The surface covered by the binder consisted mostly of loops, with a short helix at one edge, on a laminin EGF-like domain of Drosophila melanogaster laminin subunit alpha. The binder was an antibody Fv, numbered sequentially along each of its VH and VL chains. All structures were modelled, and every effect on binding is a prediction drawn from them rather than a measurement.

Target sequence: CNCHGHSNECKYDEEVNRKGLSLDIHGHYDGGGVCQNCQHNTVGINCNKCKPKYYRPKGKHWNETDVCSP

Starting design: VH: QVQLVESGGGVVRPGRSLRLSCAASGFTISDSDMNWVRQAPGKGLEWVAYITGRRGRKYYRDSVKGRFTISRDDSKNTLYLQMNSLRTEDTAVYYCARLEMIDEPLEDDDDDGYVWGLGTTVTVSS VL: DIVMTQSPLSLSVTPGEPASISCRSSQSDLDTNVFIQMDWYLQKPGHSPQLLIYLEDYRFSGVPDRFSGSGSGTEYTLKISRVEAEDVGVYYCMQSPPGLITFGQGTKLEIK

Predicted complex (target, then binder):
Amino acid sequence: CNCHGHSNECKYDEEVNRKGLSLDIHGHYDGGGVCQNCQHNTVGINCNKCKPKYYRPKGKHWNETDVCSP
Amino acid sequence: QVQLVESGGGVVRPGRSLRLSCAASGFTISDSDMNWVRQAPGKGLEWVAYITGRRGRKYYRDSVKGRFTISRDDSKNTLYLQMNSLRTEDTAVYYCARLEMIDEPLEDDDDDGYVWGLGTTVTVSS
Amino acid sequence: DIVMTQSPLSLSVTPGEPASISCRSSQSDLDTNVFIQMDWYLQKPGHSPQLLIYLEDYRFSGVPDRFSGSGSGTEYTLKISRVEAEDVGVYYCMQSPPGLITFGQGTKLEIK
């Protein structure tokens, strides 16, 4: 489960796996892990989206704790 | 150095089959997200299919599902597109392309993650 | 299904002048729980497509700094600050959610 360091909790979801919606640790969409309780204002299956009204400044990487700014 | 060379295009009648090949050099296709993208004469780009690196999951545009099959032969470093039940609207130049799926900015000379071949022409006509 | 709508579809520009191309997606990245990659490509006459801008606003290696990208949600823009003769071709936006790649219709840029 690739959560970019914003979650230590991952749950397998059969539908996510069937559709290939989760990014694996090798960078391919072929997994079924769903990140739980994404931190640092992140959301999404892999904690690689920002919460509503937050955005990722140019130059920020998803592995940074300040990746999402208001 | 990094190169994709397509072959197998031609002129065929509707309902027939063709198999396209794409020979890769300078990188390992079994580790790469590999694509077929087509362009009808005078028209825009249209994605057809891709196969993921490593596990080889396959994805298709709706209009070709059930008719086209993307595959690869890791020992030959070659990508394939098997096209069955061809229709006149499948007429296009077919490009082989390495298009890596990323969510992070590229670190340095990752040019190898975005490579296109020169295309092979498929014409389906009566 | 995602539909990418480009505007304008054709653009004629005097050399040295700016150009702007927009792309509207039928699916907002704010309405999904998956990451959606947004890229811009140029296809010069007689050539294969080449990547210009990836992840909305990052220039690909070797792309001149007169090219810039912006946007989020459903609206994305490619700008050329000063058009040169070598910029002639068809520009495509591309959106890549998992398992699907969609191109816009293309914008043909010509020199006036």

At the outset, CDR-H2 lay against the target's helix and its loop from His26 to Asp30, while CDR-H3 reached target His4, Tyr29, Asn48, His61 and Trp62. The VL loops met target residues including Leu21, Ile45, Lys49 and Lys58. Each trial applied swaps to the working design, the best found up to that point.

The first trial changed VH glutamate 104 to tyrosine and VL tyrosine 58 to glutamate, which in predicted binding was neither a gain nor a loss. VH Tyr104 still rested against target His61, but lacked the glutamate's hydrogen bond to it and its contacts with Trp62. VL Glu58 exchanged packing against target Lys58 for a salt bridge with Arg56. The new charge pair may have offset the losses, and neither swap was kept.

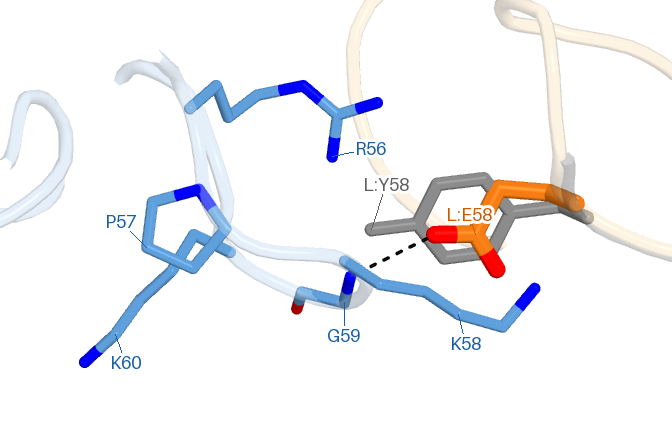
VL tyrosine 58 to glutamate, with the old side chain in gray, the new one in orange, and target residues Arg56 to Lys60 in blue. The close-ups each come from a single predicted structure, whose polar contacts are dashed; some don't hold up in repeat predictions, and the text doesn't count them.

Swapping VH arginine 55 to asparagine left predicted affinity flat. Both residues lay against target Asp30, and the asparagine added a hydrogen bond to it through its own backbone. A positive charge therefore seemed dispensable here, although the working design retained arginine.

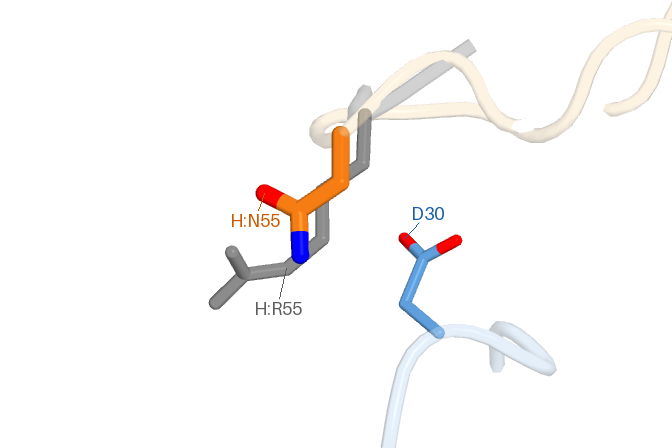
VH arginine 55 to asparagine, beside target Asp30.

With VH arginine 54 changed to serine, modelled binding persisted unchanged. The arginine had leaned on target His26 and His28, whereas the serine touched His28 and hydrogen-bonded to Asp24 and Asp30. A small hydroxyl donor apparently suited this acidic loop about as well as a long basic side chain, and the swap was set aside.

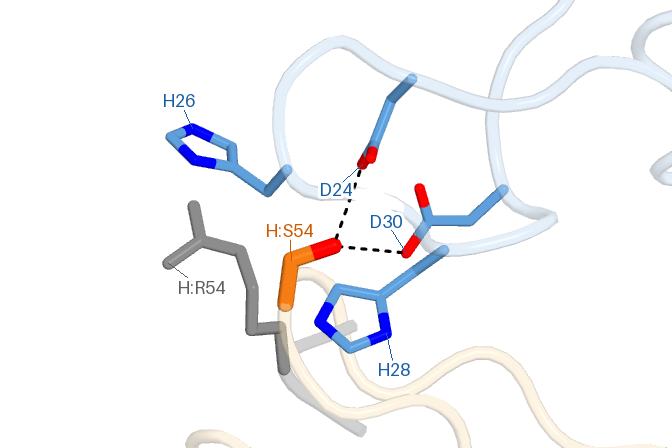
VH arginine 54 to serine, with target Asp24, His26, His28 and Asp30.

For VH methionine 101 to leucine together with VL asparagine 33 to aspartate, the computed binding outlook was neutral. Leucine preserved the methionine's hydrophobic contact with target Tyr29. VL residue 33 still touched target Ile45 and bonded to it backbone to backbone, an interaction available to either side chain. Neither swap was carried forward.

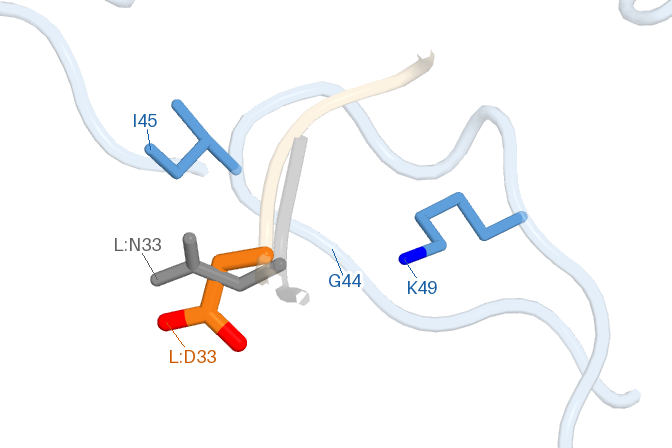
VL asparagine 33 to aspartate, with target Gly44, Ile45 and Lys49.

After swaps of VH glutamate 104 to aspartate and VL leucine 30 to glutamate, predicted binding was far weaker. VH Glu104 had engaged target His61 and Trp62, while VL Leu30 had made no consistent contact. The variant could not be placed reliably on the target, so its new contacts were unknown. The shorter reach of aspartate or the added charge in CDR-L1 could have been responsible, and both swaps were discarded.

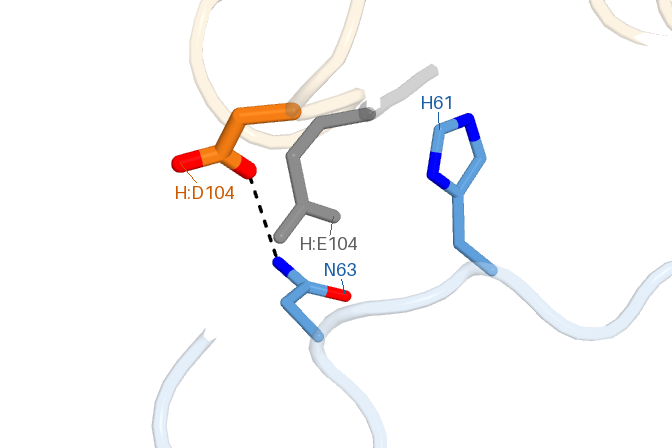
VH glutamate 104 to aspartate near target His61 and Asn63, with the old binder superimposed on the new pose.

The binder carrying VH glycine 53 to tyrosine and VH tyrosine 59 to serine was predicted to outperform the working design. Glycine had only grazed target His28 and Asp30, whereas the new ring packed against His28. VH Ser59 gave up the tyrosine's hydrogen bond to the backbone of target Tyr29, and nearby VH Arg57 gained a salt bridge with target Asp30. Filling the space beside the histidine was a plausible source of the gain, although the swaps were not tested separately. Both entered the working design.

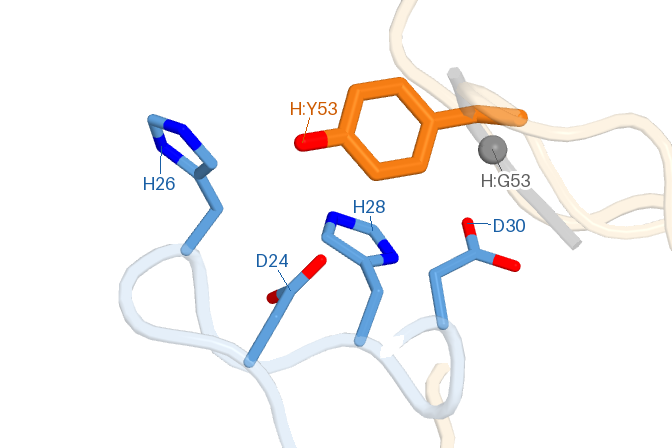
VH glycine 53 to tyrosine, with target Asp24, His26, His28 and Asp30.

In terms of expected binding, VL methionine 38 to leucine was a slight improvement, and it was kept. Neither residue made a stable contact with the target, so the contacts did not explain the result. An indirect effect on the shape of CDR-L1 was possible.

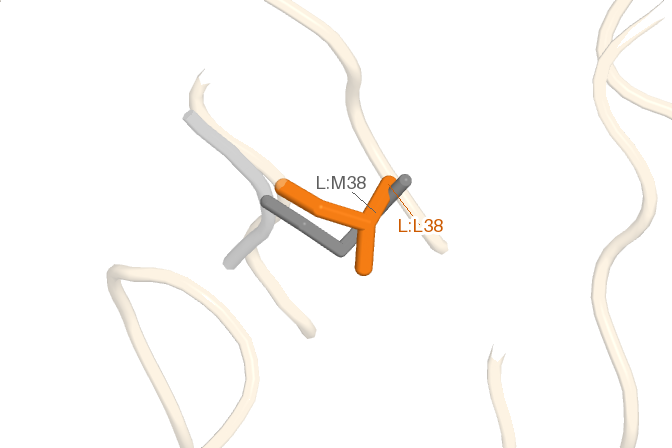
VL methionine 38 to leucine, with no target residue near enough to be drawn.

VL asparagine 33 to aspartate was then tried alone, and computed affinity stayed level. The backbone hydrogen bond and packing with target Ile45 again survived, suggesting that this site was largely indifferent to the choice between amide and acid. The working design kept asparagine.

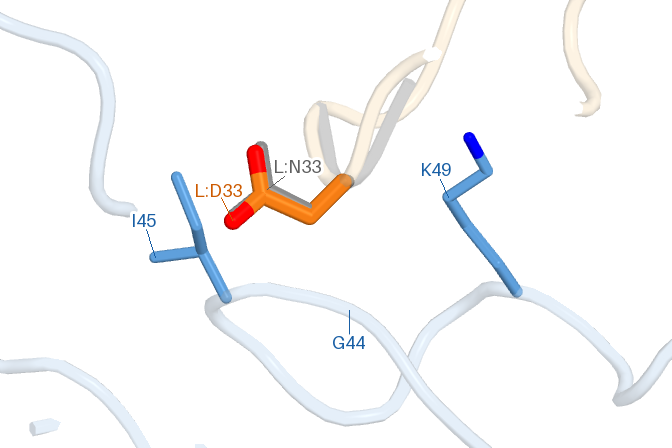
VL asparagine 33 to aspartate, beside target Gly44, Ile45 and Lys49.

When VH threonine 52 to asparagine was combined with VH serine 59 to tyrosine, predicted binding improved. Threonine had scarcely reached target Tyr29, but the asparagine hydrogen-bonded to that residue's backbone and to Asp30. Where serine had made no lasting contact, the restored VH Tyr59 bonded to the backbone of target Arg18 and Gly20 and lay against Lys19, a different role from its original one. Both longer side chains seemed to bring polar groups within reach of exposed target backbone, and the pair joined the working design.

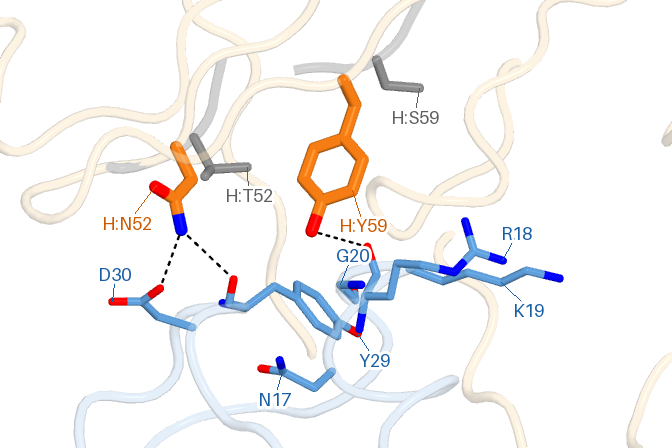
VH serine 59 to tyrosine and threonine 52 to asparagine, with target Asn17 to Gly20, Tyr29 and Asp30.

The modelled binding outlook for VH methionine 34 to isoleucine with VH aspartate 103 to phenylalanine was strongly negative. VH residue 34 had no regular target contact in either form. Phenylalanine packed against target His4 and Leu23, but lost the aspartate's hydrogen bonds to His4 and Asn48 and its hold on Trp62. VH Tyr59 also let go of the helix region. A bulky nonpolar ring was probably a poor substitute for a small hydrogen-bond acceptor, and neither swap was retained.

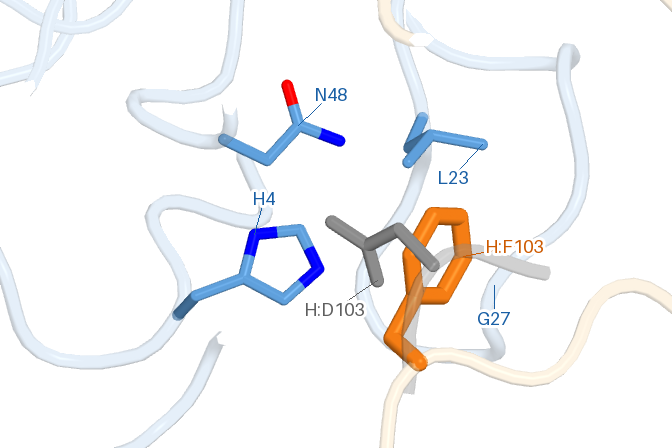
VH aspartate 103 to phenylalanine near target His4, Leu23, Gly27 and Asn48, with the old binder superimposed on the new pose.

Binding after VH tyrosine 53 to glycine and VH aspartate 103 to phenylalanine was predicted to be much weaker. Glycine surrendered the ring's packing against target His28 and Asp30. The phenylalanine this time lay against target Leu23 and Tyr29 and bonded through its backbone to Arg56 and Trp62, yet the hydrogen bonds to His4 and Asn48 were again absent. Large losses in both phenylalanine variants pointed to the importance of VH Asp103, though neither isolated it. The working design was unchanged.

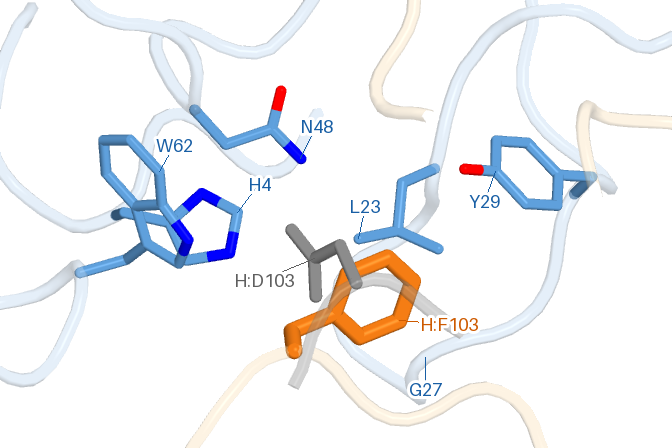
VH aspartate 103 to phenylalanine, with target His4, Leu23, Tyr29, Asn48 and Trp62.

A binder with VH asparagine 52 to isoleucine and VH tyrosine 53 to glycine underperformed the working design in predicted binding. Isoleucine touched target Tyr29, but its hydrocarbon side chain could not reproduce the hydrogen bonds to Asp30 and the Tyr29 backbone, while glycine only brushed His28 and Asp30. The lost polar bonds and the lost packing may each have contributed, and the pair was dropped.

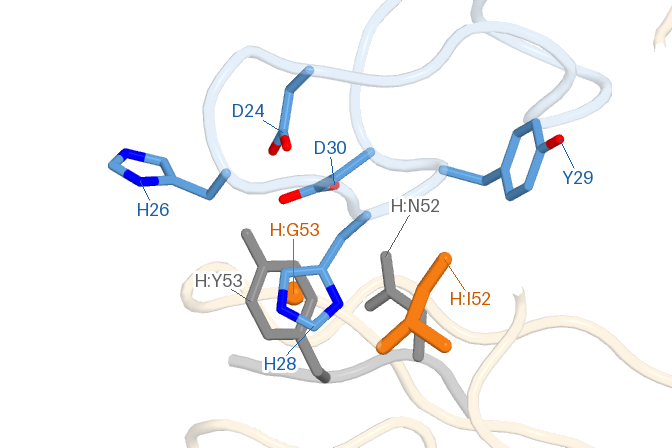
VH tyrosine 53 to glycine and asparagine 52 to isoleucine, with target Asp24, His26, His28, Tyr29 and Asp30.

Changing VH asparagine 52 to threonine and VL leucine 30 to glutamate was a step backward in computed binding. Threonine hydrogen-bonded to target Asp30 but missed the Tyr29 backbone. VL Glu30, like the leucine, had no settled target contact, although nearby VL Val34 lost its backbone bond to target Lys49. Since VL Glu30 had also appeared in an earlier unfavorable pair, the decline could not be assigned to threonine alone. Neither swap was adopted.

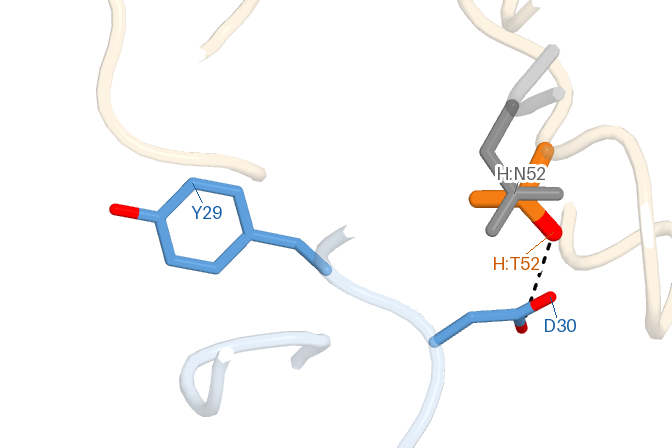
VH asparagine 52 to threonine, with target Tyr29 and Asp30.

The swap of VH arginine 57 to tyrosine sent predicted affinity down. Arginine had hydrogen-bonded to the backbone of target Asn17 and Arg18. Tyrosine kept the Arg18 bond and packed against Arg18 and Lys19, but the Asn17 bond disappeared, as did the contacts of VH Tyr59 in that region. The flexible arginine, with its multiple donors, probably suited the helix backbone better than a ring that competed with its neighbor, and it remained in place.

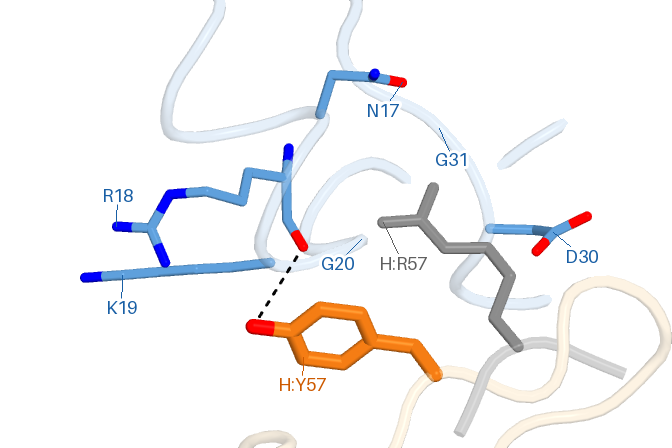
VH arginine 57 to tyrosine, with target Asn17 to Gly20, Asp30 and Gly31.

The best design overall came from the ninth trial and was predicted to bind far better than the starting design, with moderate confidence in its modelled interface. It carried VH threonine 52 to asparagine, VH glycine 53 to tyrosine and VL methionine 38 to leucine, VH Tyr59 having been removed and then restored.

Final design: VH: QVQLVESGGGVVRPGRSLRLSCAASGFTISDSDMNWVRQAPGKGLEWVAYINYRRGRKYYRDSVKGRFTISRDDSKNTLYLQMNSLRTEDTAVYYCARLEMIDEPLEDDDDDGYVWGLGTTVTVSS VL: DIVMTQSPLSLSVTPGEPASISCRSSQSDLDTNVFIQLDWYLQKPGHSPQLLIYLEDYRFSGVPDRFSGSGSGTEYTLKISRVEAEDVGVYYCMQSPPGLITFGQGTKLEIK

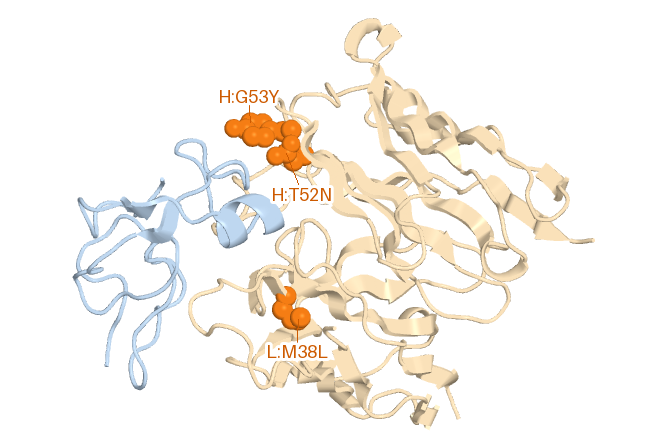
The final complex, with the target in pale blue, the binder in pale orange, and side chains that differ from the start as orange spheres.

Taken together, the predictions favored a binder that met this target's exposed backbone and polar side chains with well-placed hydrogen bonds, supported by aromatic packing. In CDR-H2, this meant an amide at VH 52 for target Tyr29 and Asp30, a ring at VH 53 against target His28, and arginine at VH 57 with tyrosine at VH 59 for the target backbone from Asn17 to Gly20. In CDR-H3, it meant a small acidic residue at VH 103 for target His4 and Asn48, a hydrophobic one at VH 101 for target Tyr29, and probably a side chain at VH 104 long enough to lie against target His61. VL contributed backbone hydrogen bonds and packing, notably through Val34 and Phe35, with a slight preference for leucine at VL 38.

VH 54, VH 55 and VL 33 tolerated the alternatives tried. The predictions argued against tyrosine at VH 57 and, less directly because the swaps came in pairs, against phenylalanine at VH 103, glycine at VH 53, isoleucine or threonine at VH 52, aspartate at VH 104 and glutamate at VL 30. At VH 52, 57 and 103, new packing did not appear to repay the hydrogen bonds it replaced.